The target was a TIGR04255 family protein from the Terrabacteria group, or possibly one domain of it, with the sequence: MGRTYTHPPIVEAVCEFRLSPETQWDLAIPGLLYETLRDRFPHRESRLLPELGIEQSQEGIRQEIRTSERILFFAEDRRMFIQVGPRLIAVNCLKPYPTWTQFKPIIAQTWQSLINTVVVKGIDRIGLRYINQINLA

The starting design was a minibinder of 65 residues, with the sequence: MKTIYNDAYIDFNPGEDPNKQLELFLEIIDEFNEIIESGRSKTYEYKGKKVKVEFREIEFDDEDF

Modelled complex:
Amino acid sequence: MGRTYTHPPIVEAVCEFRLSPETQWDLAIPGLLYETLRDRFPHRESRLLPELGIEQSQEGIRQEIRTSERILFFAEDRRMFIQVGPRLIAVNCLKPYPTWTQFKPIIAQTWQSLINTVVVKGIDRIGLRYINQINLA
Amino acid sequence: MKTIYNDAYIDFNPGEDPNKQLELFLEIIDEFNEIIESGRSKTYEYKGKKVKVEFREIEFDDEDF
């Protein structure tokens, strides 16, 4: 067992919901969701995020780069934001990470906004990622 | 400088109630947050669900869990 940090060096956190394919998702949903979240997340941005596609066939492996559209809702100080894609919602906290006690209610509020907007048929995965940085030089 | 991801996630089966899925997830994070923050990898079974906690050193960003 390596050393345990007295204060974990978490700089960012992400909580991601991947909704099931049966959930009906259309182009109006990000806007409707924004209307329920705008009091806390008023600044909206669209981004195209590159994705690396790898295909395997009888003729070999093919790599391609695809883009996927994401809409981001930022809090006023831009430390927290909600990421929205097709059947994907992520709650993001940039550095400095506050605490789980402060992050958890934001996750719950975002979920409540989602279920008030979308009939969610199921969730494939829920995940939490803590992002740490350690200086080893 | 190194970037390290500490991930905790649950995969759910079709037909489960999404609200109960989130409640269970948040309960698990409440119970095991210290372990998740410590950077130890472990798989748990909690109320019939397999919970994976993973510690990974990252050379580039990985957006998938």

The site centred on a target strand running from Asp124 to Ile134. The binder's first strand lay alongside it, pairing backbone to backbone through Lys2, Ile4, Asn6, Ala8, Ile10 and Phe12, while binder Asp7 and Asp11 formed salt bridges with target Arg129 and Arg125. The binder's first helix covered an adjoining, largely hydrophobic surface that included target Phe17, Trp100, Trp111, Ile126, Leu128 and Tyr130. All structures and outcomes described here were computed, and none was measured. Every substitution was made in the binder, and each variant was compared with its parent, the best design up to that point.

Ile10Met was expected to weaken binding. Binder position 10 lay in the pairing strand and made a backbone hydrogen bond to target Ile126, which methionine retained. Further away, binder Asn33 stopped packing against target Tyr130. Residues that branch at the β-carbon, as isoleucine does, favour an extended backbone, so the flexible methionine may have supported the strand less well, although the local contacts showed no difference.

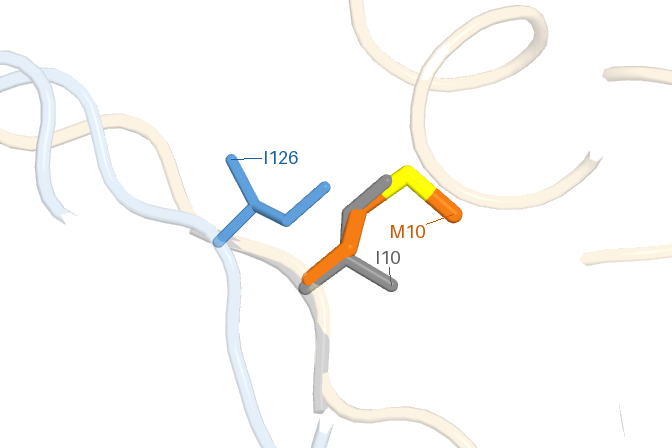
Ile10Met near target Ile126, with the old side chain in gray, the new one in orange and the target's residues in blue. Here and below, any dashes link polar atoms that lie close in one sampled model; the text follows the consensus of the predictions, so the two can differ.

According to the model, Tyr9Ile together with Ile10Val probably raised affinity for the target. Binder Ile9 lay against target Arg125 as the tyrosine had, and Val10 kept the backbone bond to target Ile126. Binder Ile4 gave up a hydrogen bond to target Asn132, and binder Asp30 no longer packed on target Lys104, so the contacts did not account for the gain. Two consecutive β-branched residues may have suited the strand, but their contributions could not be separated. Both substitutions were carried forward.

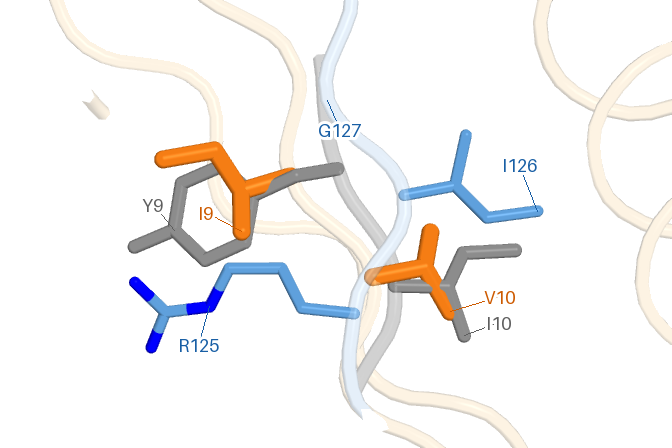
Tyr9Ile and Ile10Val, with target Arg125, Ile126 and Gly127.

For Leu22Phe combined with Phe65Arg, the prediction was much poorer binding. In the binder's helix, Leu22 had rested on target Phe17 and Trp111, and the larger ring also reached target Ile107 and Ala108. Nearby, binder Pro18 lost target Ile123 and binder Phe25 lost target Leu128. At the binder's C terminus, Phe65 had covered target Glu16, Gly127, Leu128 and Arg129 and made a backbone hydrogen bond to target Arg18, whereas arginine found no lasting contact. Either change could have been responsible, and neither was kept.

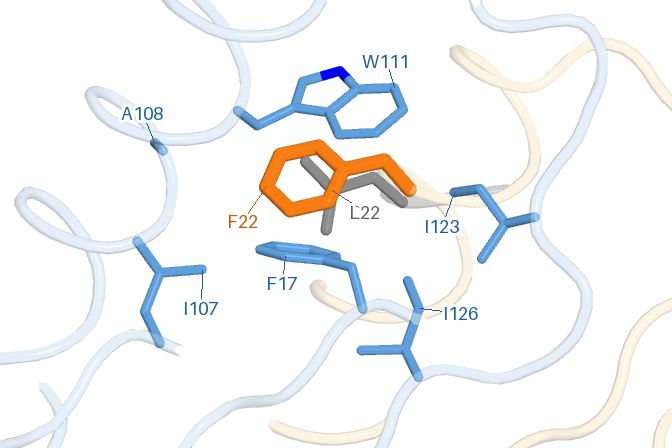
Leu22Phe among target Phe17, Ile107, Ala108, Trp111, Ile123 and Ile126.

The variant carrying Val10Lys and Phe65Ile was modelled as likely to bind far less tightly than the parent. Binder Lys10 preserved the backbone bond to target Ile126, but Ile65 held none of the phenylalanine's contacts, and binder Asn33 shifted its packing from target Tyr130 to Trp100. The long, charged lysine may have been a poor replacement for a compact strand residue, though the loss could not be divided between the substitutions. The parent was retained.

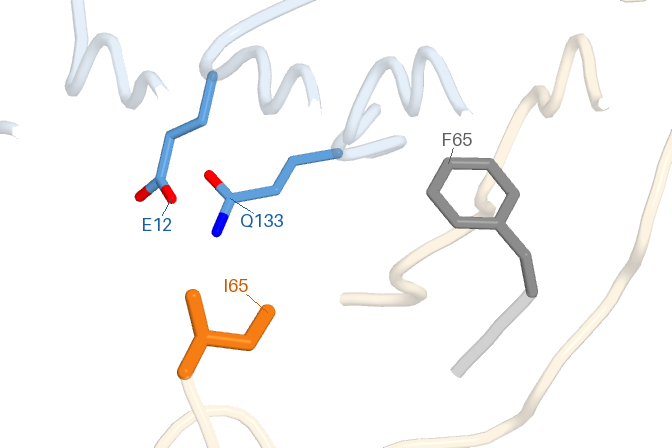
Phe65Ile, with the old binder laid onto the new pose and target Glu12 and Gln133 drawn.

Val10Ile with Arg56Thr was expected to weaken binding severely. Restoring isoleucine at binder position 10 left the bond to target Ile126 intact. Arg56, in the binder's third strand, had stood close to the like charge of target Arg129, and threonine made no stable contact there. Removing that apparent repulsion did not rescue the variant, in which binder Phe65 also lost target Glu16 and Gly127, and binder Asn33 lost its packing on target Tyr130. Valine may have fitted better than isoleucine, or Arg56 may have had a structural role within the binder; the pair did not distinguish these possibilities.

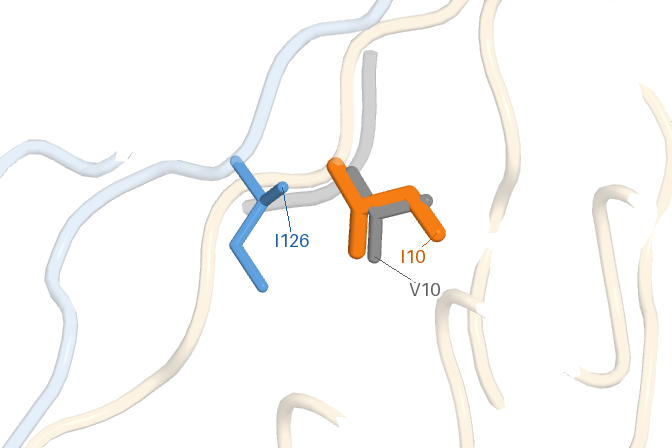
Val10Ile beside target Ile126.

In the model, Leu22Phe on its own probably lowered affinity by a wide margin. The ring again added target Ile107 and Ala108 to the leucine's contacts with Phe17 and Trp111. Binder Pro18 again left target Ile123, and binder Phe25 moved off target Gly127 and Leu128 and onto Cys15. This suggested that the ring was too bulky for the hydrophobic pocket and was accommodated at its neighbours' expense. The substitution was thus sufficient for a large predicted loss without any change at binder position 65.

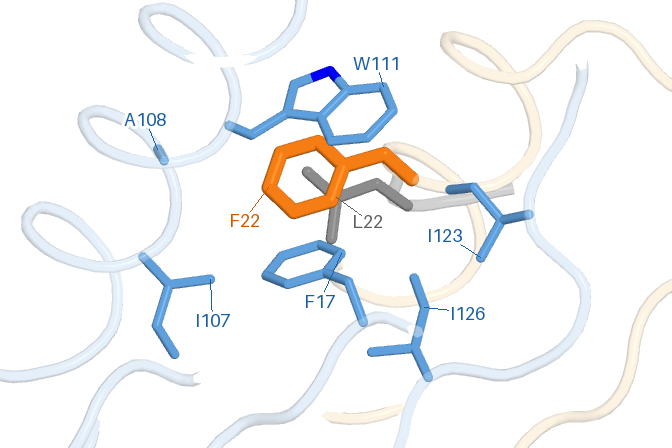
Leu22Phe as a single substitution, with target Phe17, Ile107, Ala108, Trp111, Ile123 and Ile126.

The computed result for Asn33Gln was improved binding. Asn33, further along the binder's helix, had packed against target Tyr130 and hydrogen-bonded to it. Glutamine did both and also lay against target Trp100. In several earlier variants asparagine had gained the tryptophan while losing its packing on the tyrosine, so the extra methylene plausibly made it easier to span both rings. The gain came even though binder Phe65 withdrew from target Glu16, Gly127 and Leu128. This variant became the parent.

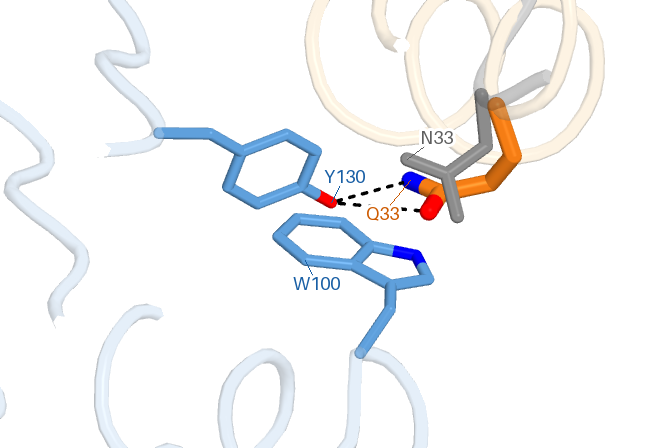
Asn33Gln with target Trp100 and Tyr130.

Taken alone, Lys52Arg gave a design that, by prediction, might well bind as tightly as the parent. Lys52, in the binder's third strand, had no persistent contact with the target, while arginine brought its positive charge close to target Arg125. Binder Phe65 meanwhile settled back onto target Glu16, Leu128 and Arg129. These effects were either small or offsetting, and the substitution was not adopted.

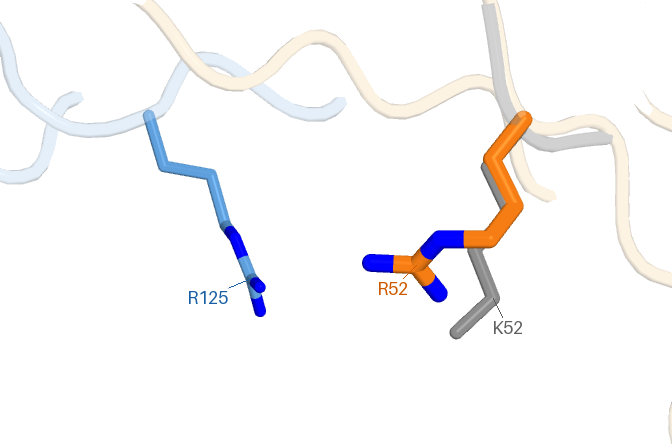
Lys52Arg near target Arg125.

Glu37Leu was expected to leave binding essentially as it was. Near the end of the binder's helix, Glu37 had hydrogen-bonded to target His7 and packed on target His7, Ile10 and Tyr130. Leucine lost the histidine but stayed against the other two, and binder Ile4 and Asp30 gained packing on target Asn132 and Lys104, respectively. The hydrogen bond therefore appeared dispensable when a hydrophobic side chain took its place. Glutamate was retained.

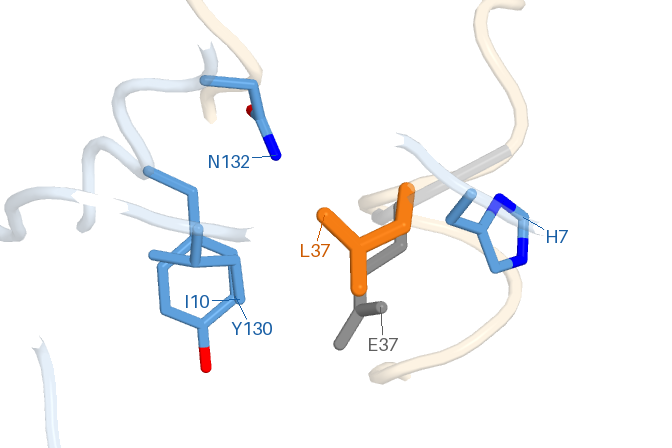
Glu37Leu with target His7, Ile10, Tyr130 and Asn132.

The model indicated that Phe25Trp probably did not alter affinity. Binder Phe25 lay across target Ile126, Gly127 and Leu128, where the absence of a side chain on the glycine left room for a ring. Tryptophan kept those contacts, extended to target Cys15 and Trp100, and hydrogen-bonded to the backbone of target Ile126. The position evidently had space for more bulk, but the added contacts brought no predicted advantage, and the parent stood.

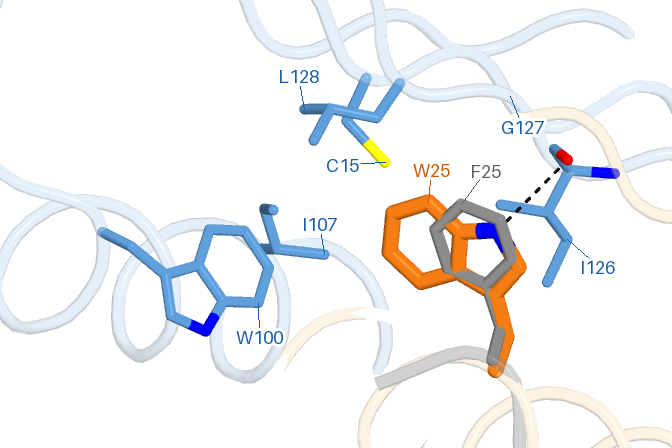
Phe25Trp with target Cys15, Trp100, Ile107, Ile126, Gly127 and Leu128.

For Lys2Ala together with Phe25Tyr, the calculation left binding largely unaffected. Alanine at the start of the binder's strand maintained the backbone bond to target Ile134 but lost the lysine's packing on target Leu136. Binder Tyr25 remained over target Ile126 and Gly127, and exchanged packing on target Leu128 for a hydrogen bond to its backbone. Unless the two effects cancelled, the lysine side chain mattered little and position 25 tolerated another aromatic residue. Neither substitution was carried forward.

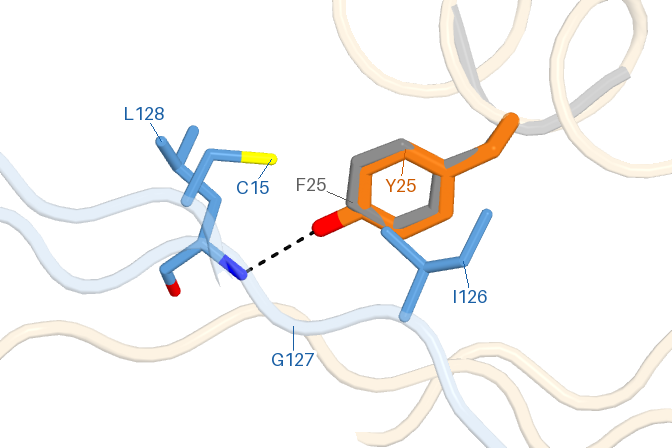
Phe25Tyr with target Cys15, Ile126, Gly127 and Leu128.

The Met1Trp variant seemed from the model likely to bind about as tightly as the parent. Both side chains lay against target Gln133, and the only addition elsewhere was packing of binder Asp30 on target Lys104. At the presumably mobile N terminus, the larger ring found no new partner, and methionine was kept.

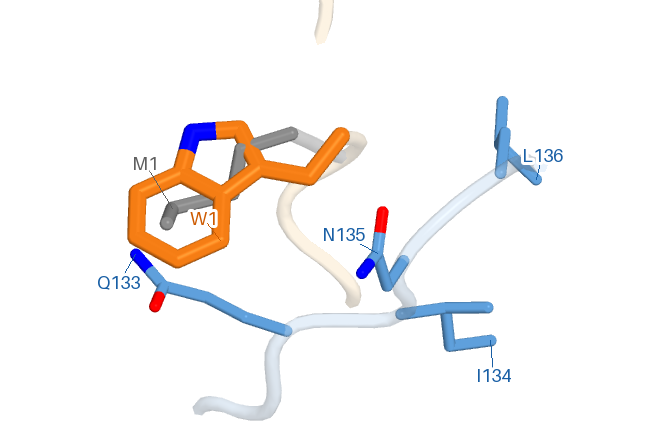
Met1Trp with target Gln133, Ile134, Asn135 and Leu136.

Val10Leu was expected to weaken binding. The binder's backbone bond to target Ile126 survived and no other contact changed, so the interface offered no direct explanation. Leucine is larger than valine and branches further from the backbone. Together with the earlier methionine result, and the less easily interpreted lysine and isoleucine variants, this was consistent with a preference for a small, β-branched residue. Valine remained in place.

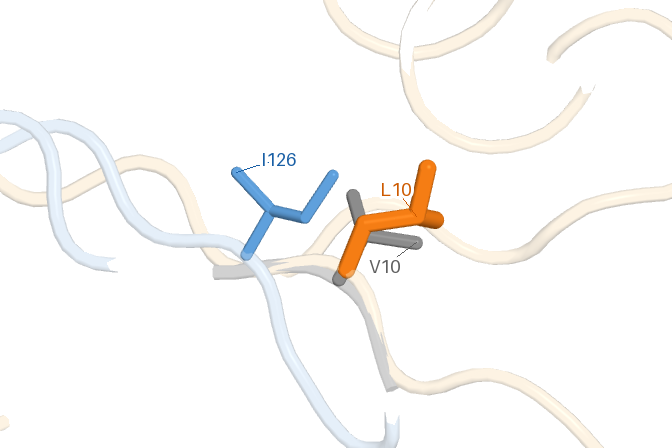
Val10Leu beside target Ile126.

As modelled, Ser38Lys probably had no appreciable effect on affinity. Binder Ser38, at the end of the helix, made no sustained contact with the target, and lysine only grazed target Thr6 and His7. So light a touch on a peripheral loop was presumably worth little, and the parent was unchanged.

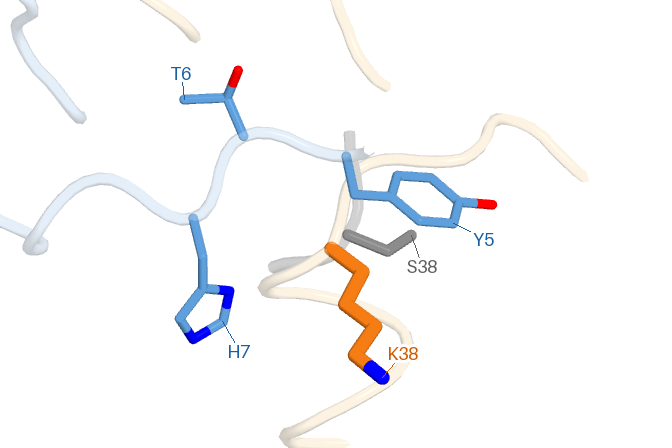
Ser38Lys near target Tyr5, Thr6 and His7.

The predicted outcome of Ser38Asn was unchanged binding. Like serine, the short asparagine side chain did not engage the target. Binder position 38 thus appeared to lie outside the productive interface, accepting polar residues of different lengths, and serine was again kept.

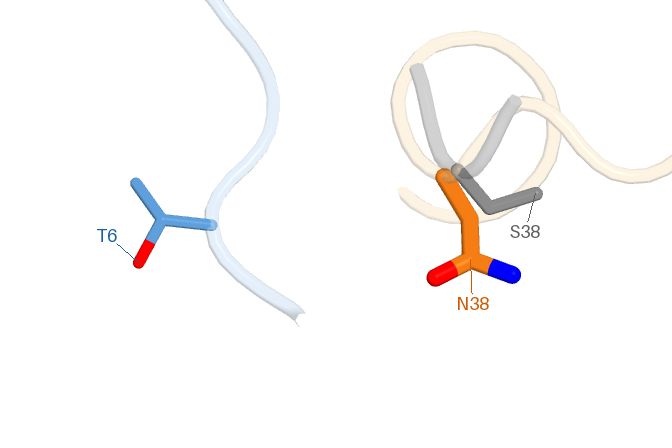
Ser38Asn near target Thr6.

With Tyr5Ala and Ile29Phe, the design was computed as likely to bind less tightly than the parent. In the binder's strand, Tyr5 had packed on target Arg129 and Ile131, and alanine no longer reached the isoleucine. In the helix, Phe29 added target Gly127 to the contacts Ile29 had made with target Trp100 and Leu128. Binder Phe25 shifted from target Leu128 to Cys15 and binder Pro18 lost target Ile123, much as with Leu22Phe. Crowding under the helix, lost coverage of the strand, or both could have caused the decline, and the pair was discarded.

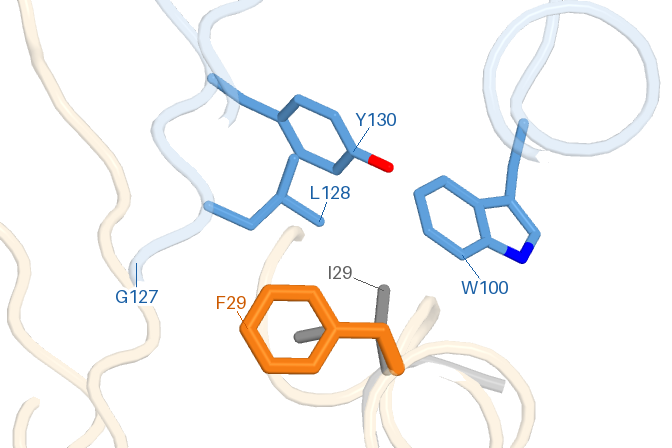
Ile29Phe with target Trp100, Gly127, Leu128 and Tyr130.

Leu22Phe combined with Lys52Arg was expected to weaken binding. In this parent, binder Leu22 touched target Ile126 as well as Phe17 and Trp111; phenylalanine gave up Ile126 and reached Ile107 and Ala108. Binder Phe25 once more moved from target Leu128 to Cys15, and binder Arg52 again approached target Arg125. Because Lys52Arg alone had been neutral and Leu22Phe alone had been harmful in the previous parent, the ring was the likelier cause. Neither was adopted.

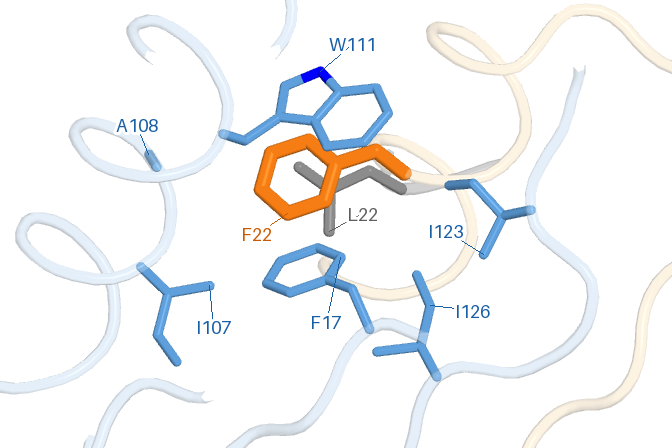
Leu22Phe in the variant that also carried Lys52Arg, with target Phe17, Ile107, Ala108, Trp111, Ile123 and Ile126.

By the model's estimate, Arg40Glu probably did not change affinity. Position 40 lay in a binder loop beyond the helix, and neither residue made regular contact with the target. Reversing a charge away from the interface apparently had little consequence, and arginine was retained.

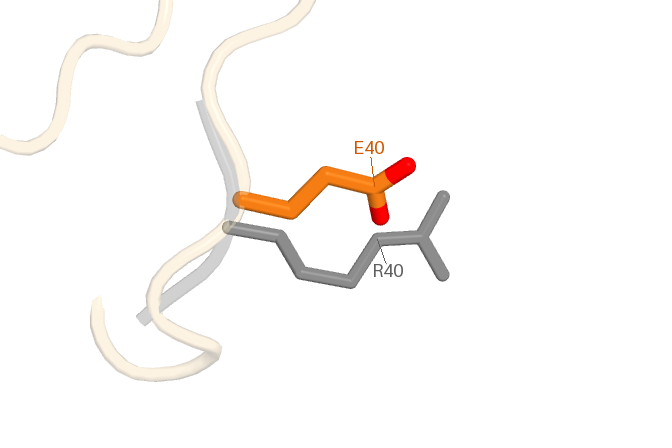
Arg40Glu, with no target residue close enough to be drawn.

The best design overall carried Tyr9Ile, Ile10Val and Asn33Gln. It was predicted to bind far better than the starting design, with a confidently modelled interface, and had the sequence: MKTIYNDAIVDFNPGEDPNKQLELFLEIIDEFQEIIESGRSKTYEYKGKKVKVEFREIEFDDEDF

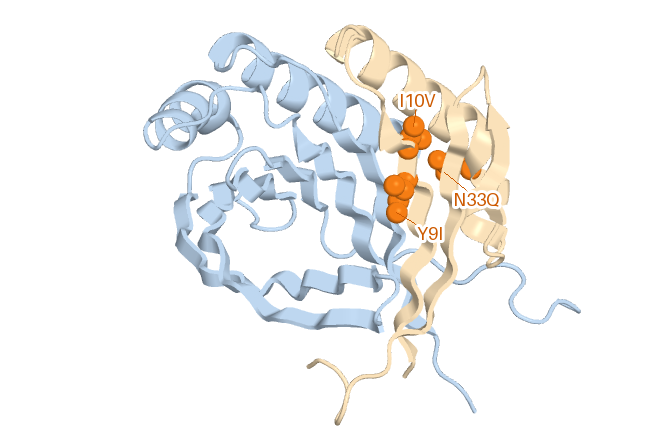
The whole final complex, with the target in pale blue, the binder in pale orange and the side chains that differ from the start as orange spheres.

The predictions favoured a binder that paired with the target strand from Asp124 to Ile134 through the backbone of its even-numbered residues from 2 to 12. They favoured the β-branched combination of binder Ile9 and Val10 over longer side chains at position 10. Binder Asp7 and Asp11 complemented target Arg129 and Arg125, and binder Phe12 covered target Ile123 and Ile126, although these positions were never varied. Nor were binder Pro18, Asn19, Gln21, Leu26 and Asp30, which helped seat the helix against target Trp100, Lys104, Trp111 and Ile123.

Elsewhere along the binder's helix, the predictions favoured leucine at position 22 against target Phe17 and Trp111, and glutamine at position 33 spanning target Trp100 and Tyr130. Position 25 accepted each aromatic residue tried over target Gly127, while the changes tried at binder positions 1, 2, 37, 38, 40 and 52 offered no gain. The substitutions most clearly to be avoided were phenylalanine at binder position 22 and methionine or leucine at position 10. Replacing binder Tyr5, Ile29, Arg56 or Phe65 also warranted caution, though each was changed only alongside another residue. Overall, the predictions favoured side chains sized to their places over bulkier ones that merely touched more of the target.